# Side-chain swaps in a minibinder against oxysterol-binding protein-related protein 9-like

The starting design is a 90-residue helical minibinder that lies against the helices of an oxysterol-binding protein-related protein 9-like sequence from Endopterygota, possibly a single domain. All structures and binding outcomes described here are computed predictions, not measurements.

Target sequence: MPAPRHRHGDLERRISEADAYLQIMIDLVSKMSTRVSELADPHEKSKGQVILDHSNAMLDNIKHSIVLLQIAKVLNAVYFIAYNTTVLTV

Starting design: MEEEEEEEEEEEEEEEEEEEEEEMDEEDKELFRQLFRALQKIMEILSKLKEEIKEPASSGGGPNTPDFYYIAIHFIDQPLRPLPRLLAAL

Predicted starting complex, target first:
Amino acid sequence: MPAPRHRHGDLERRISEADAYLQIMIDLVSKMSTRVSELADPHEKSKGQVILDHSNAMLDNIKHSIVLLQIAKVLNAVYFIAYNTTVLTV
Amino acid sequence: MEEEEEEEEEEEEEEEEEEEEEEMDEEDKELFRQLFRALQKIMEILSKLKEEIKEPASSGGGPNTPDFYYIAIHFIDQPLRPLPRLLAAL
């Protein structure tokens, strides 16, 4: 039987990794936004803006997902401390 | 010696070769590739997180705490809904 490990510790590591890639995406979209703003042709600028709008929508969804997981991480840690404190003192 | 006619043609040739900035150059293509790779990595991580959160902890008497991660995954929207539209825009 494999010994159970702290699965929530592995989850926390994966959440941090996803957050790191999210920061990379934010930087890349910022660079793309700068490149689009520098385009002179209104037609090409409009095409670039469509790409940016979709990219930002995906960023917002990913941010929301990661924030929810980070909130769950904090709630889990706080509840664990509170539970153990109550059990130990009572 | 008909130099006047040649002057007009020479100016147009040299100026046109440097106006390719509006088209997607290799640097812009690389930015899109880096964005797509980062997106794929985040998707892999989030998918693995959802699978691991759904797996029950070892039955056998771990601490009796709520699984806030399990609750959180029920509120995560699909982060990739815009992806088909982004790919079509590229």

Binder helix 2 follows the target from L11 to R35, with hydrophobic contacts in the middle and salt bridges at either end. Helix 3 meets the target between L68 and Y79, and helix 4 rests on target I51, H54, A57 and M58. Each candidate swaps binder residues in the working design, the best so far, and is compared with it.

## 1. L90I

The binder's last residue, L90, rests on target I51. Relative to the working design, L90I is predicted to give an equivalent binder. The isoleucine keeps the contact, suggesting that either aliphatic shape fits. The starting design is retained.

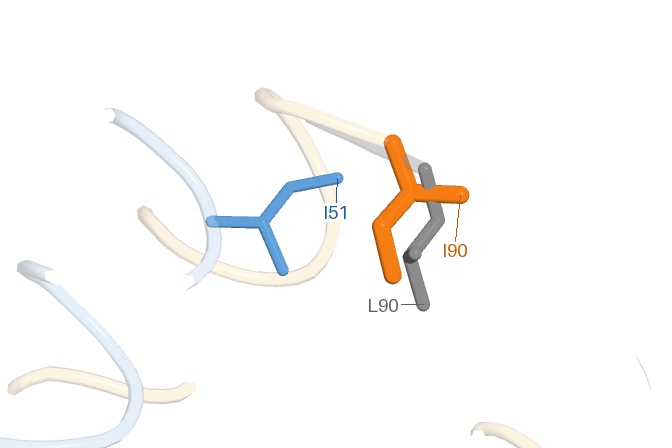
L90I beside target I51, with the old side chain gray, the new one orange and target residues blue. These views use one predicted model apiece and draw its polar contacts as dashes; the description keeps to bonds found in a majority of the models.

## 2. F32E

F32, in binder helix 2, also leans on target I51. The binder carrying F32E shows essentially no change in computed affinity and is not kept. The glutamate only grazes target M32 and I51, so the ring appears dispensable.

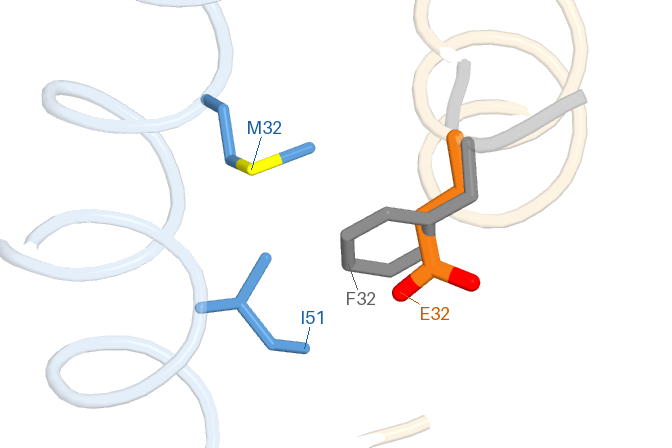
F32E with target M32 and I51.

## 3. L31E/P66I/F68T/P82D

Binder L31 touches target K31 and M32, and binder P82 touches target A57 and M58. F68, in binder helix 3, covers target A72, L75, N76 and Y79, the last shared with binder P66. For these swaps, the model expects binding to fall sharply. No reliable pose emerges. Placing polar groups at three packing sites may be responsible.

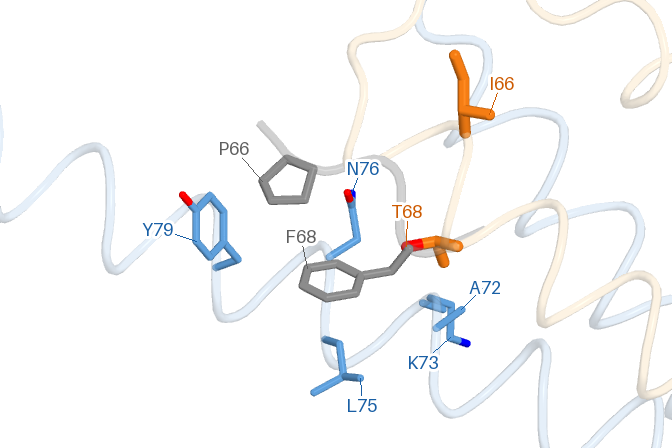
F68T and P66I laid onto the earlier design's pose, near target A72, L75, N76 and Y79.

## 4. D28S/A38G/F68L/L83E

In binder helix 2, D28 pairs with target R35, and A38 brushes target Y21, I24 and M25. Binder F68 covers the patch around target L75, and binder L83 meets target M58. The mutant should bind less avidly than the working design.

The serine trades a salt bridge for a hydrogen bond, the glycine only skims target M25, the leucine misses target Y79, and the glutamate finds no steady partner. Several of these losses probably contribute.

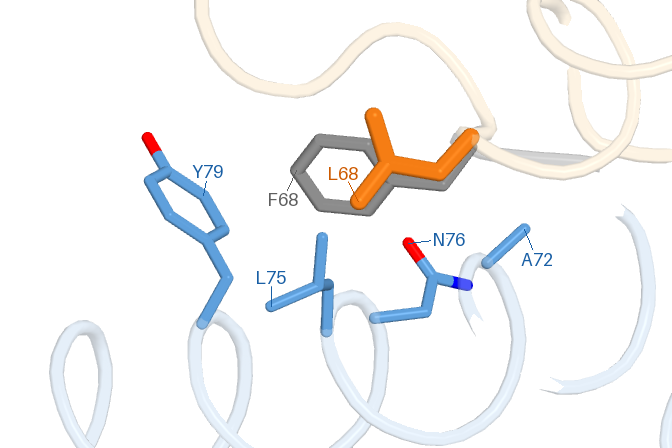
F68L with target A72, L75, N76 and Y79.

## 5. Q34I/N64W/F68W/F75V

Binder Q34 and F75 lie on target L28 and L68, respectively. Target Y79 is touched firmly by binder F68 and lightly by binder N64. Due to these swaps, the modelled interaction is severely undermined. The binder cannot be placed with confidence, so crowding by two tryptophans remains a conjecture.

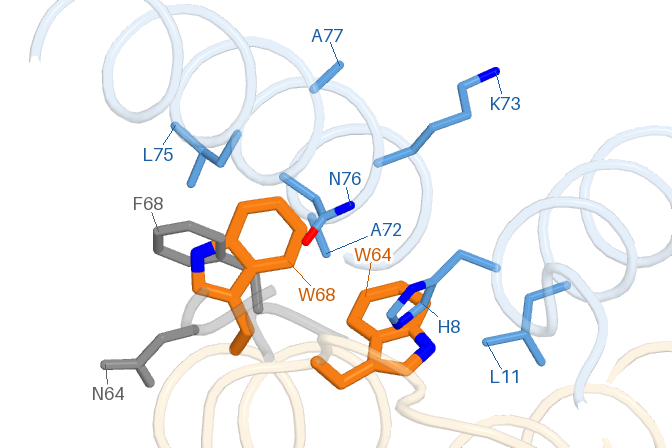
F68W and N64W laid onto the earlier design's pose, near target A72, K73, L75 and N76.

## 6. D25E

Binder loop residue D25 forms a salt bridge with target R35. Carrying D25E, the binder is about unchanged in predicted binding, and the swap is set aside. The bridge disappears, perhaps at little cost because binder D28 still engages that arginine.

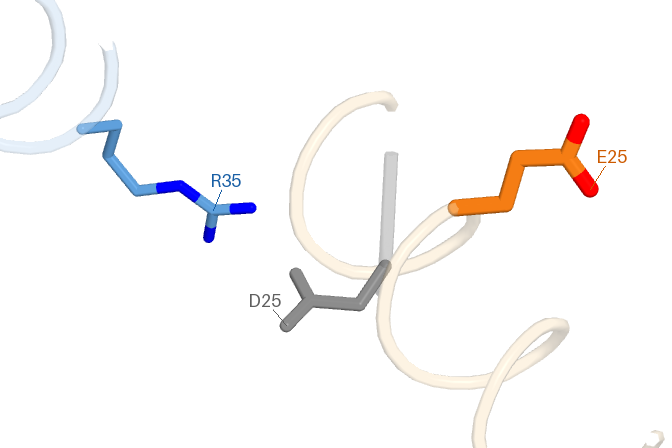
D25E with target R35.

## 7. F32Y/L49V/N64H/I76W

Binder F32 touches target I51, and binder L49 sits among target L11, R14 and I15. In the binder's loops, N64 grazes target Y79 and I76 meets target L69. Relative to the working design, these swaps should make an equivalent binder, and they are not adopted.

The tyrosine adds target M32, the valine exchanges target I15 for L69, the histidine stays peripheral, and the tryptophan adds target S65. Contacts lost elsewhere may offset these gains.

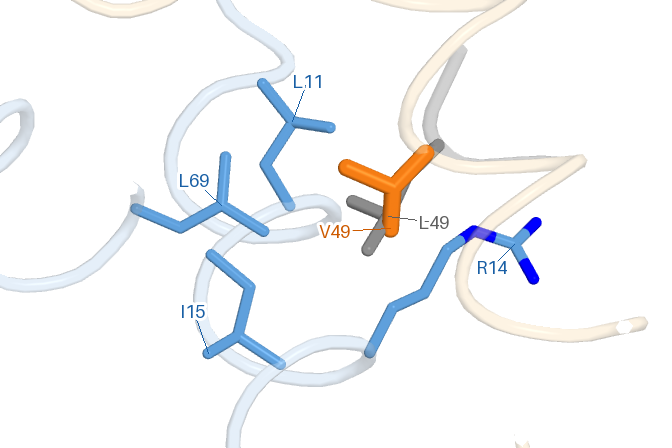
L49V with target L11, R14, I15 and L69.

## 8. L35K

L35, in binder helix 2, nestles against target M25, L28 and V29. In comparison to the working design, the binder carrying L35K shows a loss of predicted affinity. No dependable pose results. This hydrophobic patch probably offers nothing to compensate for stripping water from a charged amine.

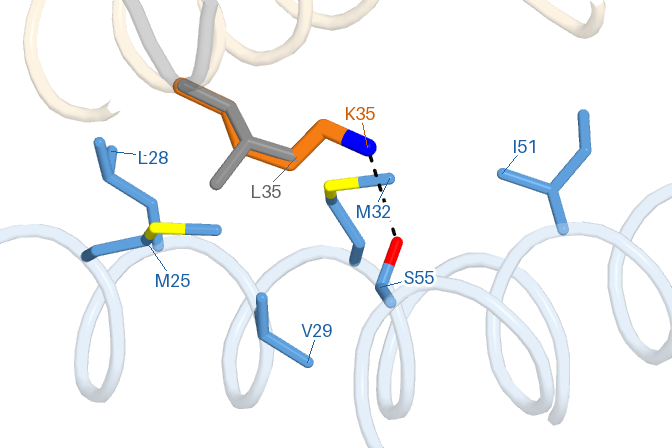
L35K with target M25, L28, V29 and M32.

## 9. E22D/T65V/D67E/F68Y

Binder E22 and T65 lightly touch target E44 and Y79, respectively. Binder D67 has no steady partner, while its neighbour F68 spans target A72 to Y79. For this combination, the model expects binding to fall steeply. The swaps are conservative, and no trustworthy pose is available to explain the loss.

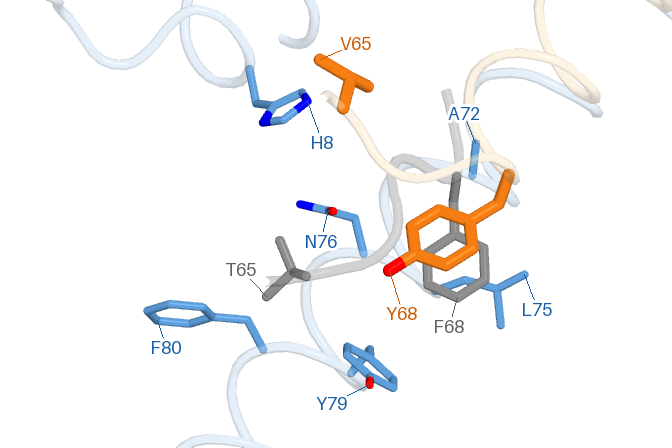
F68Y and T65V laid onto the earlier design's pose, near target A72, L75, N76 and Y79.

## 10. L35N/E55D/P66Q/L86I

Binder L35 occupies the patch around target M25, and binder L86 meets target I51, H54 and M58. In the binder's loop, E55 grazes target R7 and P66 rests on target Y79. This mutant should bind less avidly than the working design. Its placement is uncertain, but a polar asparagine at position 35 is a plausible cause, given L35K.

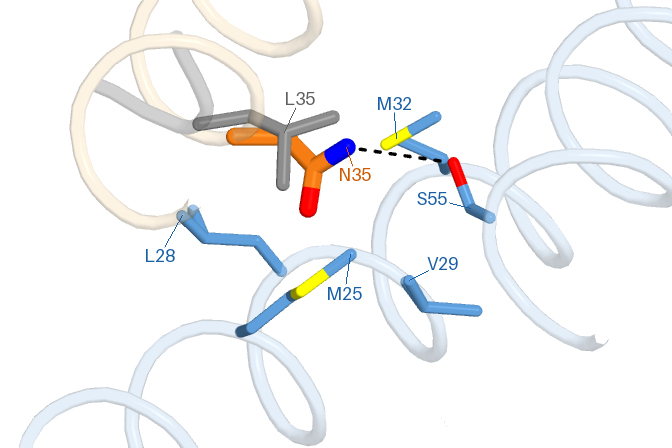
L35N with target M25, L28, V29 and M32.

## 11. D25K/K41Y/I76L/R85Q

Binder D25, K41, I76 and R85 contact target R35, Y21, L69 and H54, respectively. Due to these swaps, the predicted interaction is undermined. No clear pose is found. The new lysine might repel target R35, although its effect is not isolated.

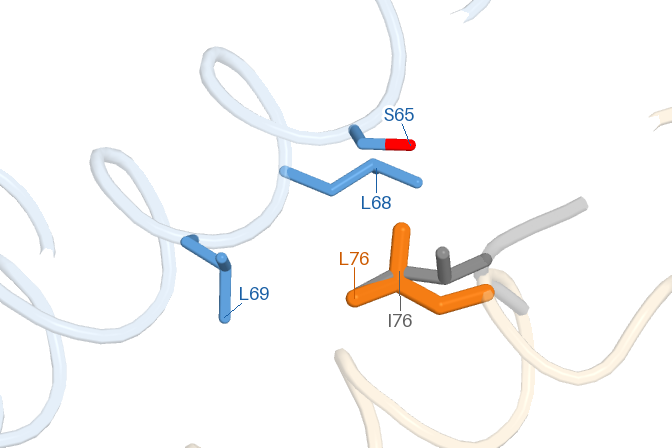
I76L with target S65, L68 and L69.

## 12. K48L

K48, in binder helix 2, lies against target R14 despite their like charges. Carrying K48L, the binder is essentially unchanged in expected binding, so the working design stands. Leucine keeps the packing without the repulsion. Any benefit may be cancelled as binder L39 and L86 lose target M25 and I51, respectively.

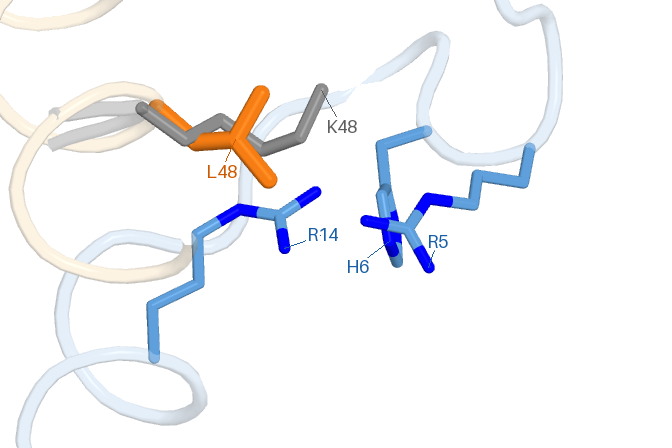
K48L with target R5, H6 and R14.

## 13. L49F/P56A/Y69L/I76S

Binder L49 touches target L11, R14 and I15, and binder Y69 touches target H8, L11, A72 and K73. Binder P56 skims target R7, while binder I76 meets target L69. Relative to the working design, these swaps are predicted to make a far poorer binder. Without a reliable pose, disrupted packing around target L11 and L69 is only a possible explanation.

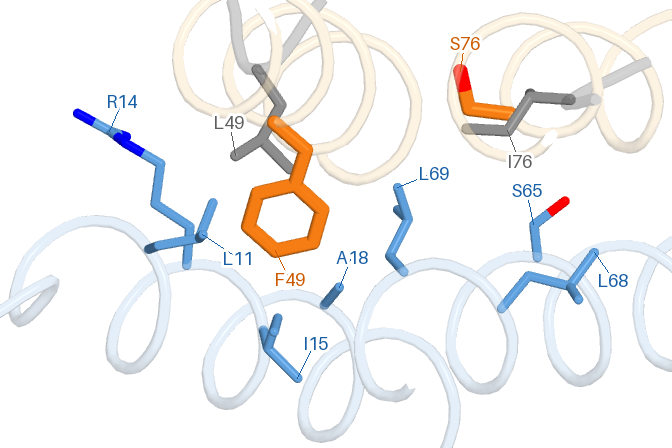
L49F and I76S with target L11, R14, I15, S65 and L69.

## 14. F32L/G60T/P63G/F75H

Binder F32 and F75 lie on target I51 and L68, respectively, while binder loop residues G60 and P63 make no steady contact. In comparison to the working design, this candidate shows a gain in predicted affinity. It becomes the working design, carrying all four swaps forward.

The leucine settles on target M32, the threonine stays free, and the histidine only brushes target L68. The backbone of binder G63 now hydrogen-bonds to target R5, and binder I53 and T65 gain hydrogen bonds to target R7 and A3, respectively. Glycine's flexibility may let the loop fit the target's N-terminal segment, but no single swap can be credited.

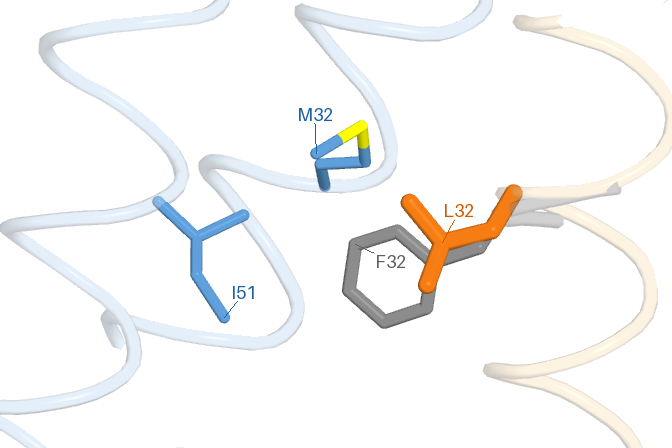
F32L with target M32 and I51.

## 15. L83G

L83, in binder helix 4, presses on target M58. For L83G, the model expects binding to fall. Glycine loses that contact, and the newly gained hydrogen bonds to target A3, R5 and R7 vanish too. Lost hydrophobic packing would fit both this result and the candidate containing L83E, and glycine may also loosen the helix.

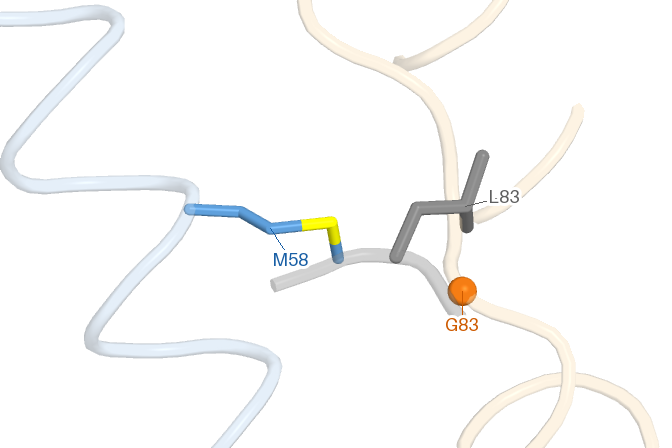
L83G with target M58.

## 16. D25Y/L31E/I42Y/R85T

Binder D25 pairs with target R35, binder L31 touches target K31 and M32, and binder R85 lies on target H54. I42, in binder helix 2, sits by target Y21, L22 and I62. The mutant should bind less avidly than the working design.

The glutamate gains a salt bridge to target R35, but binder positions 25 and 85 disengage. Binder Y42 contacts target A18, M25, I62 and I66, and backbone hydrogen bonds to target R7 are lost. The larger ring may displace helix 2, though the other swaps could contribute.

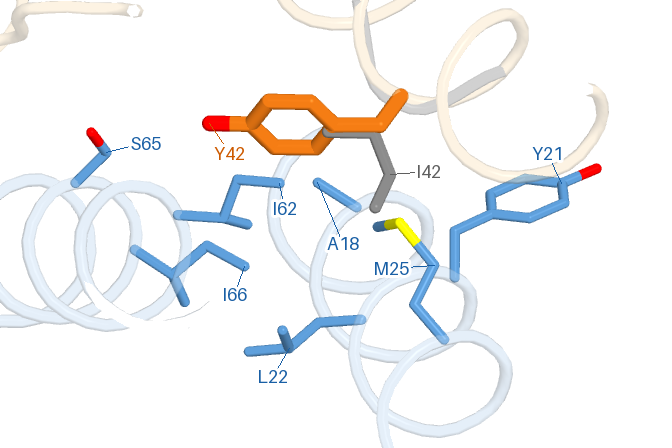
I42Y with target A18, Y21, M25, I62 and I66.

## 17. A38I

A38, in binder helix 2, scarcely reaches target Y21, I24 and M25. Due to A38I, the modelled interaction is reinforced, and the swap is kept. Isoleucine packs against those residues and target L28, apparently filling hydrophobic space that a methyl group leaves open. Binder L35 shifts from target L28 to M32, and binder P79 gains a backbone hydrogen bond to target N61.

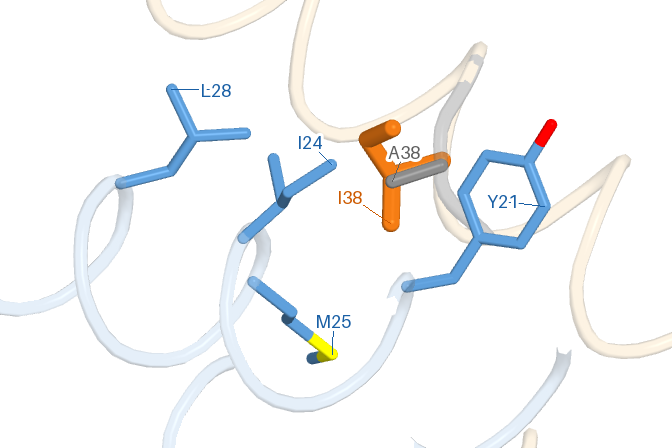
A38I with target Y21, I24, M25 and L28.

## The final design and what the predictions favor

The best design is F32L/A38I/G60T/P63G/F75H. It is predicted to bind far better than the starting design, with a confidently modelled interface.

Final design: MEEEEEEEEEEEEEEEEEEEEEEMDEEDKELLRQLFRILQKIMEILSKLKEEIKEPASSTGGGNTPDFYYIAIHHIDQPLRPLPRLLAAL

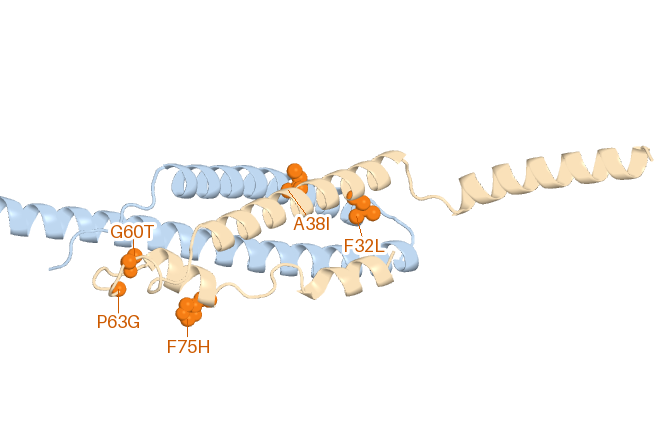
The final complex, with the target pale blue, the binder pale orange and side chains that differ from the start as orange spheres.

The predictions favor a hydrophobic face on binder helix 2, formed by L31, L35, I38, L39, I42, I45 and L49 and flanked by acidic D28 and E52, which pair with target R35 and R14. Single swaps give the firmest guidance: leucine over lysine at binder position 35, isoleucine over alanine at 38, and leucine over glycine at 83, opposite target M58.

Combined swaps more tentatively favor a loop that hydrogen-bonds to the target's N-terminal segment, and phenylalanine at binder position 68, since every candidate replacing it loses predicted affinity. Binder positions 25, 32, 48 and 90 tolerate the single swaps tried. The changes to avoid are charged or polar groups facing target M25 and M58, and the removal of side chains that cover those hydrophobic patches.